Mutating an antibody Fv against a bacterial DUF1844 domain-containing protein

The target is a bacterial DUF1844 domain-containing protein: MNTPNENSPQTGHEKLEASFSMLIMSIASSALMSLGLSPDPHTGKMQPDKNVARFNIDLLAILKEKTKTNLTAEEQDLLTHILQDLQMKFLQMK

The starting Fv, with its heavy (HC) and light (LC) chains each numbered sequentially: VH: QVQLVQSGAEVKKPGASVKVSCKASGYTFTNYQINWVRQAPGQGLEWMGEIVPFNGYAYYDEKFQGRVTMTRDTSISTAYMELSRLRSDDTAVYYCARSSYFPPPYRVYWGQGTTVTVSS VL: DIQMTQSPSFLSASVGDRVTITCRASQSLYKFLAWYQQKPEKAPKRLIYKASSLESGVPSRFSGSGSGTEFTLTISSLQPEDFATYYCQQHLLSLSTFGQGTKLEIK

Computed backbone of the complex, before any changes:
Amino acid sequence: MNTPNENSPQTGHEKLEASFSMLIMSIASSALMSLGLSPDPHTGKMQPDKNVARFNIDLLAILKEKTKTNLTAEEQDLLTHILQDLQMKFLQMK
Amino acid sequence: QVQLVQSGAEVKKPGASVKVSCKASGYTFTNYQINWVRQAPGQGLEWMGEIVPFNGYAYYDEKFQGRVTMTRDTSISTAYMELSRLRSDDTAVYYCARSSYFPPPYRVYWGQGTTVTVSS
Amino acid sequence: DIQMTQSPSFLSASVGDRVTITCRASQSLYKFLAWYQQKPEKAPKRLIYKASSLESGVPSRFSGSGSGTEFTLTISSLQPEDFATYYCQQHLLSLSTFGQGTKLEIK
């Protein structure tokens, strides 16, 4: 049974645009799910996992270091903000 | 059908506290954040903070830090916002709203609002 | 906190006009900005999320655009029911911020 419901994500197939910002957001999305802050959009379930949360946050930190001189001001602003927010949320995780 | 039903209007004196409830139905309460937003008469929307029902942690706007406490009771799918040391400029309609972090974007639903009047 | 500034704060227009409201953010939101409509004594209603994605049931005369720090809401042909106050809201991070609002008056 494939009845849509009001608790499903609002998605359609949008034109995919590869960018550094989309890479950041993809990793951040994985971190949010593993932090227990967002349900998996396919299963609808919260699946907290501290190890996976750390892994995705570390990936963002690695990206920040590896791209230090190659980001636009906007990209650097976004990455810094997202990483700081996720780090704060990780510290509150049990 | 997703629904957020808030507690009734309140009249308070300066210096008192108020606690507004927000009962959620039609979804898994622990899967979404509850935001609290207020609006003074003739003024704009003011975000006060959010609670994550899954873990009970709350994040407050700096303006309200120290006066606001957001809690929840997952057994009855209810969120609470308590504002202490009330002043006359705390007179407002207080809304709860269900939201989620990006991505993926989920639908946002609002409670009906709770009028809090602070007067001597 | 991210500061959100709307312009104009107040707008008068006639039925059928094209109107544009602008929102500026103090930091990049990438595309994570929403537009809300609020009528007197009603809860706000989200019209647009992710800068340009229209909520279901919202008339196609509403559109959004922008990324980074500058965003616009456009109503292509103003209708009498569009008399309302409009707010932008950032939804990138957990700390949400609204713009100060734009009151739209129809003449």
């Amino acid at each position: 049974m494939n009845t849509p419901n009001e608790n499903s994500p609002q998605t359609g197939h949008e034109k995919l645009e590869a960018s550094f910002s989309m890479l950041i957001m993809s990793i951040a999305s994985s971190a949010l799910m593993s932090l227990g802050l967002s349900p998996d959009p396919h299963t609808g379930k919260m699946q907290p996992d501290k190890n996976v949360a750390r892994f995705n946050i570390d990936l963002l930190a690695i990206l920040k270091e590896k791209t230090k001189t190659n980001l636009t001001a906007e990209e650097q602003d976004l990455l810094t903000h997202i990483l700081q927010d996720l780090q704060m949320k990780f510290l509150q995780m049990k | 059908q997703v629904q957020l039903v808030q507690s009734g209007a309140e009249v308070k004196k300066p210096g008192a506290s108020v606690k507004v409830s927000c009962k959620a139905s039609g979804y898994t309460f622990t899967n979404y954040q509850i935001n609290w937003v207020r609006q003074a008469p003739g003024q704009g929307l003011e975000w006060m903070g959010e609670i994550v029902p899954f873990n009970g942690y709350a994040y407050y706007d700096e303006k309200f830090q120290g006066r606001v406490t957001m809690t929840r009771d997952t057994s009855i799918s209810t969120a609470y916002m308590e504002l202490s040391r009330l002043r006359s400029d705390d007179t407002a309609v207080y809304y709860c709203a269900r939201s989620s972090y990006f991505p993926p974007p989920y639908r946002v639903y609002w409670g009906q609002g709770t009028t809090v009047t602070v007067s001597s | 906190d991210i500061q959100m500034t709307q312009s104009p704060s107040f707008l008068s227009a006639s039925v059928g006009d094209r109107v544009t409201i602008t929102c500026r953010a103090s930091q990049s939101l990438y595309k994570f900005l929403a537009w809300y409509q609020q009528k007197p004594e009603k809860a706000p209603k989200r019209l647009i999320y992710k800068a340009s994605s229209l909520e279901s049931g919202v008339p196609s005369r509403f559109s959004g655009s922008g990324s980074g720090t500058e965003f616009t809401l456009t109503i292509s042909s103003l209708q009498p029911e569009d008399f309302a106050t409009y707010y932008c809201q950032q939804h990138l991070l957990s700390l949400s911020t609204f713009g100060q609002g734009t009151k739209l008056e129809i003449k």

No experiment stands behind the structures or binding outcomes here; all are computed predictions.

Does LC L93→F reduce the starting design's predicted affinity for the target?

No, it raises it. In CDR-L3, the leucine lies against the target's helical residues I82 and D85. Phenylalanine keeps both and reaches H81, probably because its broad ring covers more of the helix. This mutant becomes the running best.

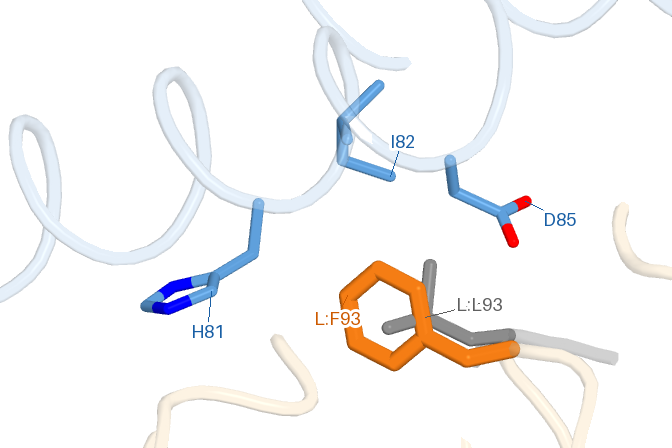
LC L93→F beside target H81, I82 and D85, with the old side chain gray, the new one orange and target residues blue. Here and below, any dashes link polar atoms that lie close in one sampled model; the description keeps to bonds found in a majority of the models.

Is the predicted effect of HC P104→V/HC R107→S/LC F93→Q on affinity positive, negative, or null?

Strongly negative. In CDR-H3, the arginine hydrogen-bonds to the target's N5 backbone and lies along E6 and Q10, whereas serine only grazes Q10. The glutamine loses target H81 and I82, while the valine preserves contact with P9. Either set of losses could explain the drop.

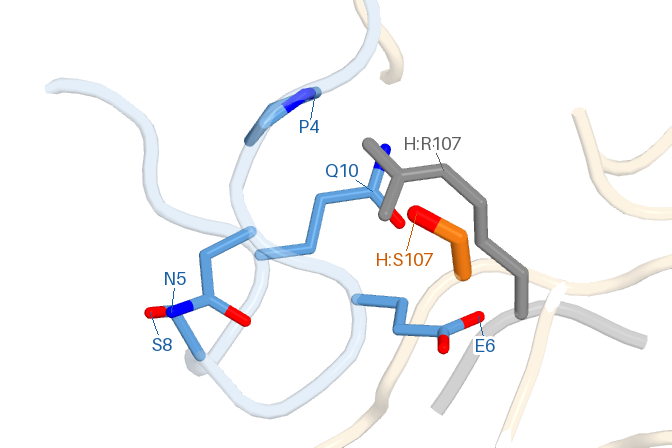
HC R107→S with target P4, N5, E6, S8 and Q10.

Does LC S28→Y cost us anything in modelled binding?

Yes, binding weakens. Both residues at this CDR-L1 site touch target E74, D77 and L78, but only serine hydrogen-bonds to E74. Tyrosine probably holds its hydroxyl too far out to meet that carboxylate.

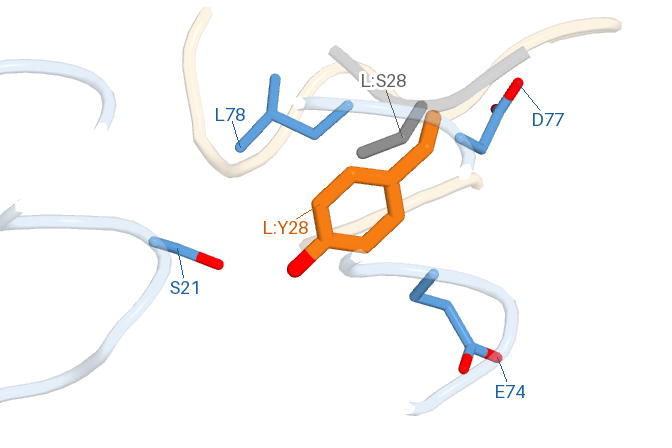
LC S28→Y with target S21, E74, D77 and L78.

What would you expect LC S53→T to do to the strength of binding, if anything?

Probably weaken it. The CDR-L2 serine only brushes target G12 and H13, and threonine adds a hydrogen bond to E14. Elsewhere, LC Y30 gains a bond to target S19 and HC R107 leaves target E6. These contacts do not clearly explain the decline.

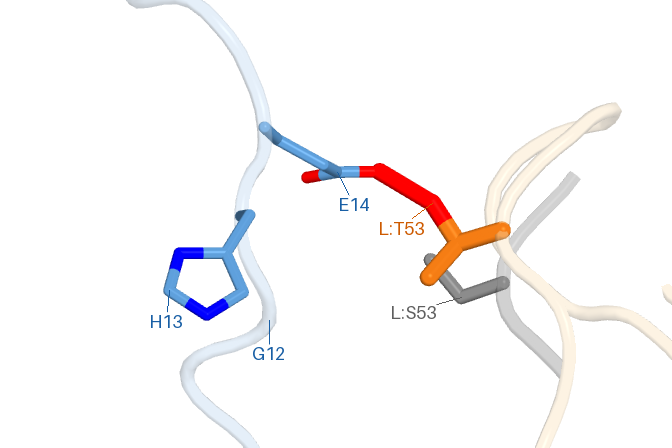
LC S53→T with target G12, H13 and E14.

Does LC Y49→W reduce the computed affinity?

Yes, it reduces it. The framework tyrosine rests on target Q10, and tryptophan extends to T11 and G12. However, HC F102 loses target M25 and A28, and HC R107 loses E6, suggesting that the larger ring unsettles CDR-H3.

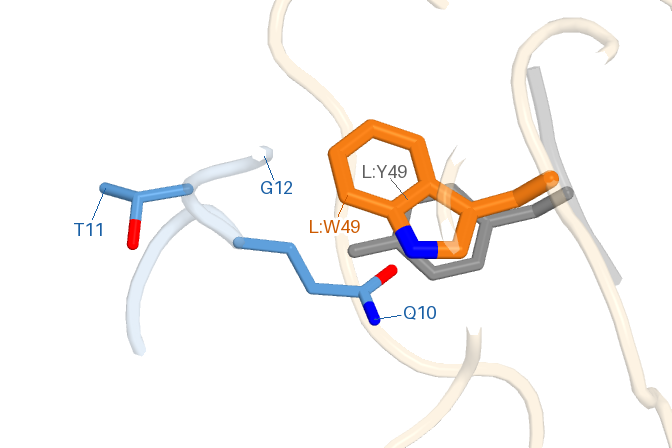
LC Y49→W with target Q10, T11 and G12.

Is the modelled effect of HC P103→D/HC P105→T/LC Y30→V on affinity positive, negative, or null?

Negative, by a wide margin. The CDR-L1 tyrosine spans a largely nonpolar patch of target S21, M22, M25 and L78, of which valine reaches only L78. In CDR-H3, the aspartate gives up proline's contact with target S29, while the threonine retains the backbone bond to Q10. Lost packing is a plausible cause, though no mutation is isolated.

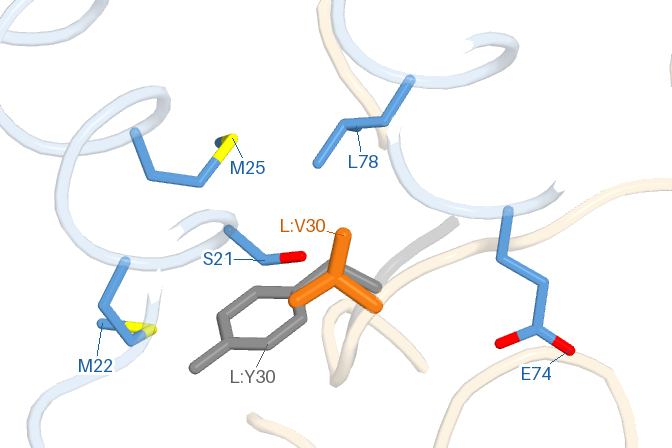
LC Y30→V with target S21, M22, M25, E74 and L78.

Does HC Y57→I/LC Y30→L/LC F93→N cost us any predicted binding?

Yes, a great deal. The isoleucine in CDR-H2 cannot make tyrosine's hydrogen bond to the target's Q92 backbone, and the leucine misses target M22. The asparagine trades the ring's packing along the target helix for a hydrogen bond to H81. Removing these aromatic rings together probably leaves too much surface uncovered.

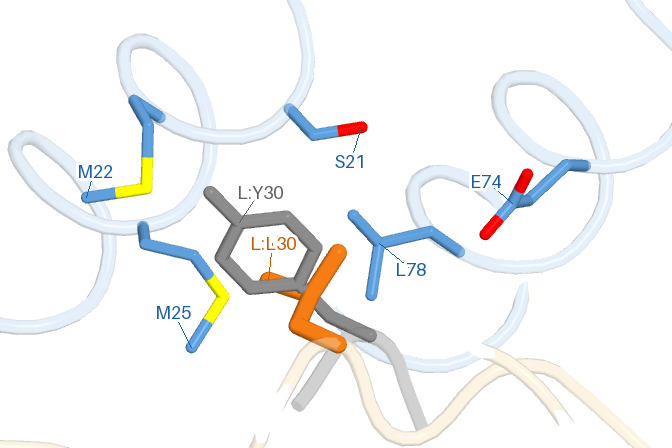
LC Y30→L with target S21, M22, M25, E74 and L78.

What should we expect HC R107→L to do to binding strength?

Probably weaken it sharply. Leucine finds no stable partner where arginine engages target N5, E6 and Q10. The binder shifts, and HC V2 and HC R98 lose hydrogen bonds to the same stretch. A long, positive hydrogen-bond donor seems to suit this polar, acidic segment.

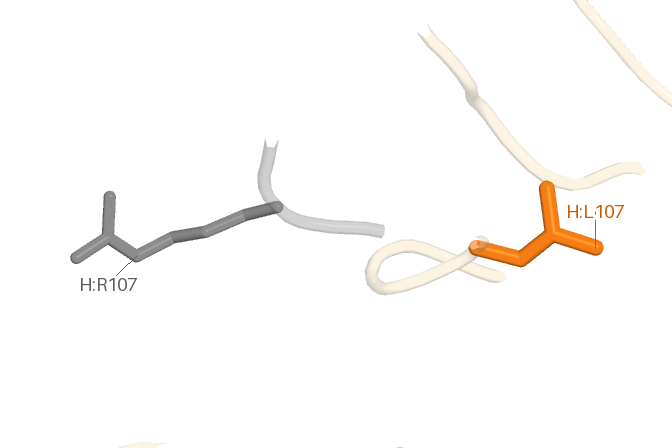
HC R107→L, with the old binder laid onto the new pose and no target residue near enough to draw.

Does HC Y106→N/LC Y30→F reduce predicted affinity?

Yes, it does. HC Y106 lies across target N7, S8, P9 and P39; asparagine holds none of them, and the binder moves. LC F30 keeps the packing of the tyrosine it replaces, so the missing CDR-H3 ring is the likelier cause.

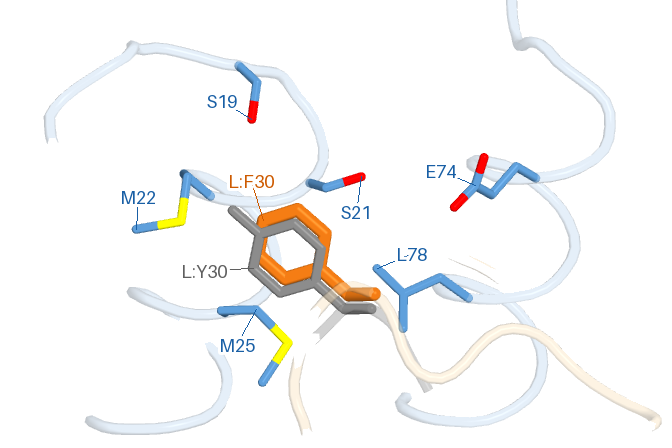
LC Y30→F with target S19, S21, M22, M25, E74 and L78.

Is the computed effect of HC G26→Y/HC P105→W/HC Y109→K on affinity positive, negative, or null?

Heavily negative. The tryptophan loses proline's backbone bond to target Q10, and the lysine fails to hold target E6 despite its opposite charge. The new CDR-H1 tyrosine merely skims E6. The pose changes and bonds to the target's E6 and N7 disappear, suggesting a disrupted grip on its N-terminal segment.

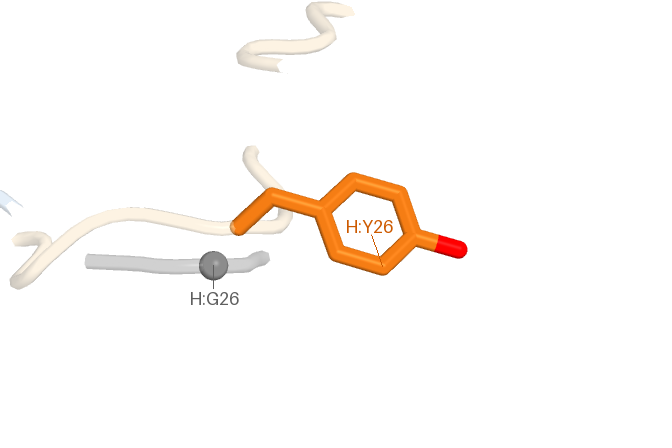
HC G26→Y, with no target residue near enough to draw.

Does HC Y32→H/HC Y101→V/LC F93→I cost us anything in expected binding?

Yes, much is lost. The valine in CDR-H3 gives up target L37 and K89, and the isoleucine exchanges target H81 for L86. The CDR-H1 histidine still bonds to target N7, but HC Y59 lets go of Q92. Smaller side chains may fit less snugly, though their separate effects are unknown.

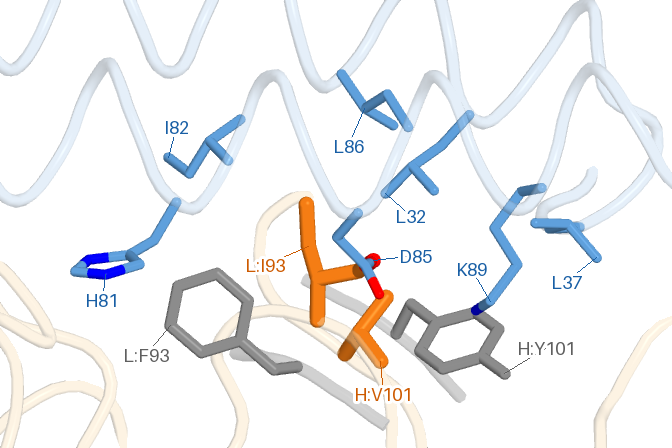
LC F93→I/HC Y101→V with target L32, L37, H81, I82, D85, L86 and K89.

What would you expect LC Y49→H to do to binding, if anything?

Probably weaken it. Histidine rests on target Q10 as tyrosine does, and the only loss is between LC S28 and target L78. The contacts explain little, but tyrosine now outperforms both a larger and a smaller ring.

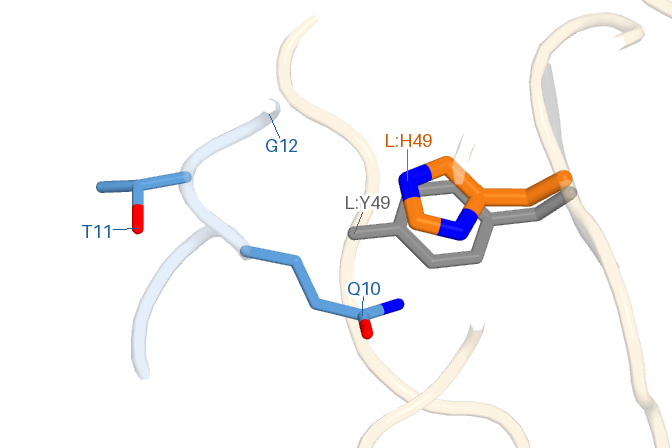
LC Y49→H with target Q10, T11 and G12.

Does HC Y106→H/LC F93→R reduce the modelled affinity?

Yes, greatly. The histidine keeps only target P9 of tyrosine's partners. The arginine forms a salt bridge with target D85 but abandons H81 and I82. The charge pair apparently cannot repay the packing lost at both sites.

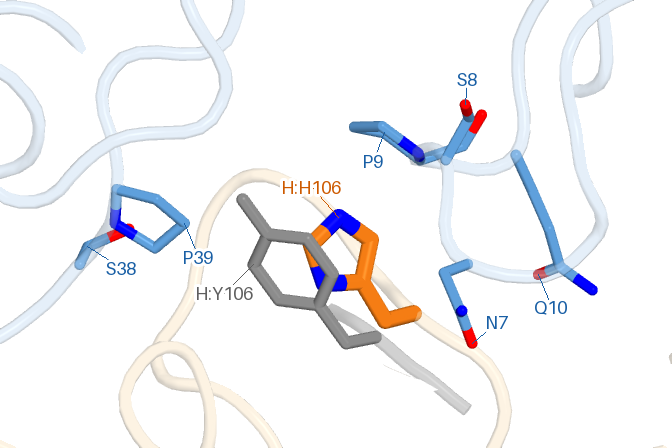
HC Y106→H with target N7, S8, P9, Q10, S38 and P39.

Is the predicted effect of HC P104→F/LC S53→N on affinity positive, negative, or null?

Positive. The CDR-H3 proline touches target P9, while phenylalanine also reaches M33 and P41, nonpolar partners well suited to a ring. The asparagine only brushes target G12, H13 and E14. The ring is the likelier contributor, though neither mutation is tested alone. Both join LC F93 in the running best.

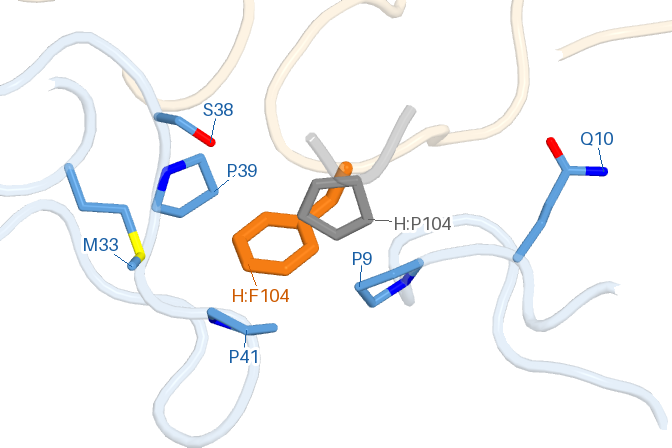
HC P104→F with target P9, Q10, M33, S38, P39 and P41.

Does HC Y59→W/LC Y30→F cost us any computed binding?

No cost; binding roughly holds. In CDR-H2, tryptophan keeps the packing and hydrogen bond with target Q92 but loses M88, while HC Y57 picks up target M93 and K94, perhaps in compensation. LC F30 covers the same patch as tyrosine. Neither mutation is carried forward from this mutant.

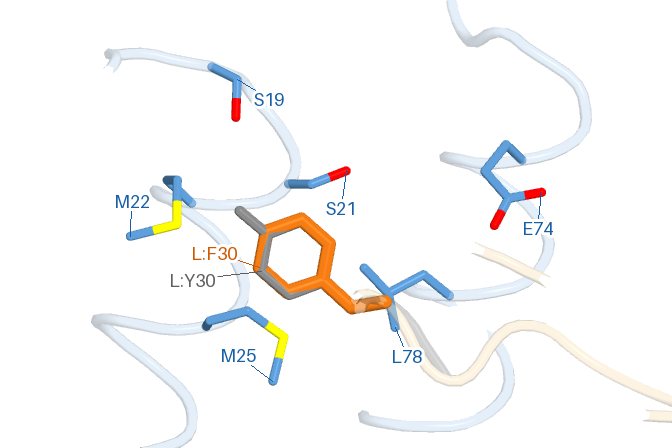
LC Y30→F with target S19, S21, M22, M25, E74 and L78.

What change in binding strength would you expect from LC F93→L?

Probably a weakening. Restoring leucine retains target I82 and D85 but drops H81. This mirrors the first mutant and supports the idea that the ring's reach matters, so phenylalanine stays.

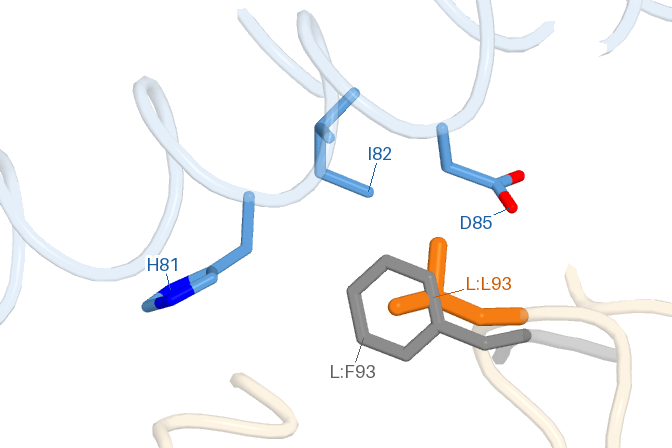
LC F93→L with target H81, I82 and D85.

Does HC Y101→E/LC Y30→F/LC S94→T reduce predicted affinity?

No, it raises it. In CDR-L3, threonine keeps serine's hydrogen bond to target K89, adds bonds to D85 and nestles against M88 and K89, plausibly helped by its extra methyl group. HC position 101 has no lasting contact in the running best or the mutant, and LC F30 preserves the existing packing. Threonine looks the likeliest contributor but is not isolated. All three mutations are kept.

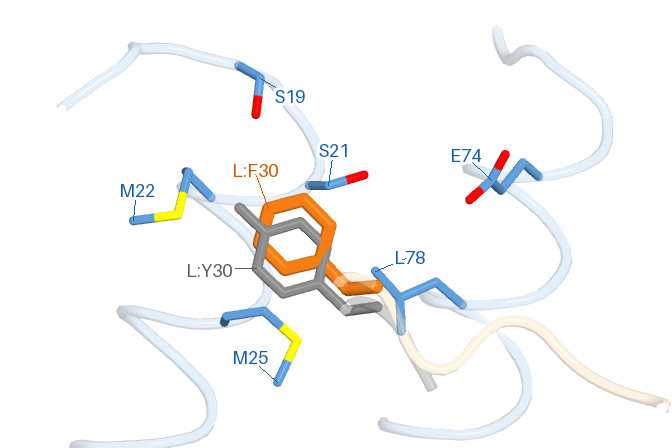
LC Y30→F with target S19, S21, M22, M25, E74 and L78.

The overall best carries HC Y101→E/HC P104→F/LC Y30→F/LC S53→N/LC L93→F/LC S94→T and is predicted to bind far better than the start: VH: QVQLVQSGAEVKKPGASVKVSCKASGYTFTNYQINWVRQAPGQGLEWMGEIVPFNGYAYYDEKFQGRVTMTRDTSISTAYMELSRLRSDDTAVYYCARSSEFPFPYRVYWGQGTTVTVSS VL: DIQMTQSPSFLSASVGDRVTITCRASQSLFKFLAWYQQKPEKAPKRLIYKASNLESGVPSRFSGSGSGTEFTLTISSLQPEDFATYYCQQHLFTLSTFGQGTKLEIK

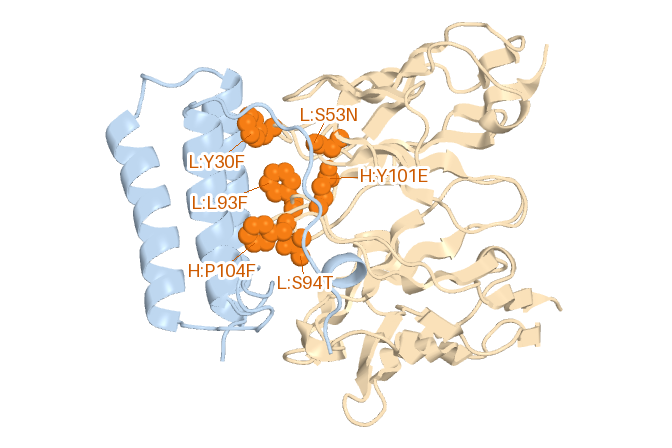
The final complex, with the target pale blue, the binder pale orange and side chains that differ from the start as orange spheres.

What does this target want from a binder?

On its helices, the predictions favor aromatic cover: phenylalanine at LC 93 over target H81, I82 and D85, and phenylalanine or tyrosine at LC 30 over target M22, M25 and L78. Small hydroxyl side chains suit the charged residues nearby, with LC S28 facing target E74 and, more tentatively, LC T94 facing D85 and K89.

Along the target's N-terminal segment, they favor arginine at HC 107, tyrosines at HC 106 and LC 49, and probably phenylalanine at HC 104, with the backbone bond from HC 105 to target Q10 intact. They argue against replacing the rings at LC 30, LC 93 and HC 106 with smaller or more polar side chains, and against adding bulk at LC 28 or LC 49. A new hydrogen bond or salt bridge does not by itself ensure better predicted binding, especially when existing packing is lost.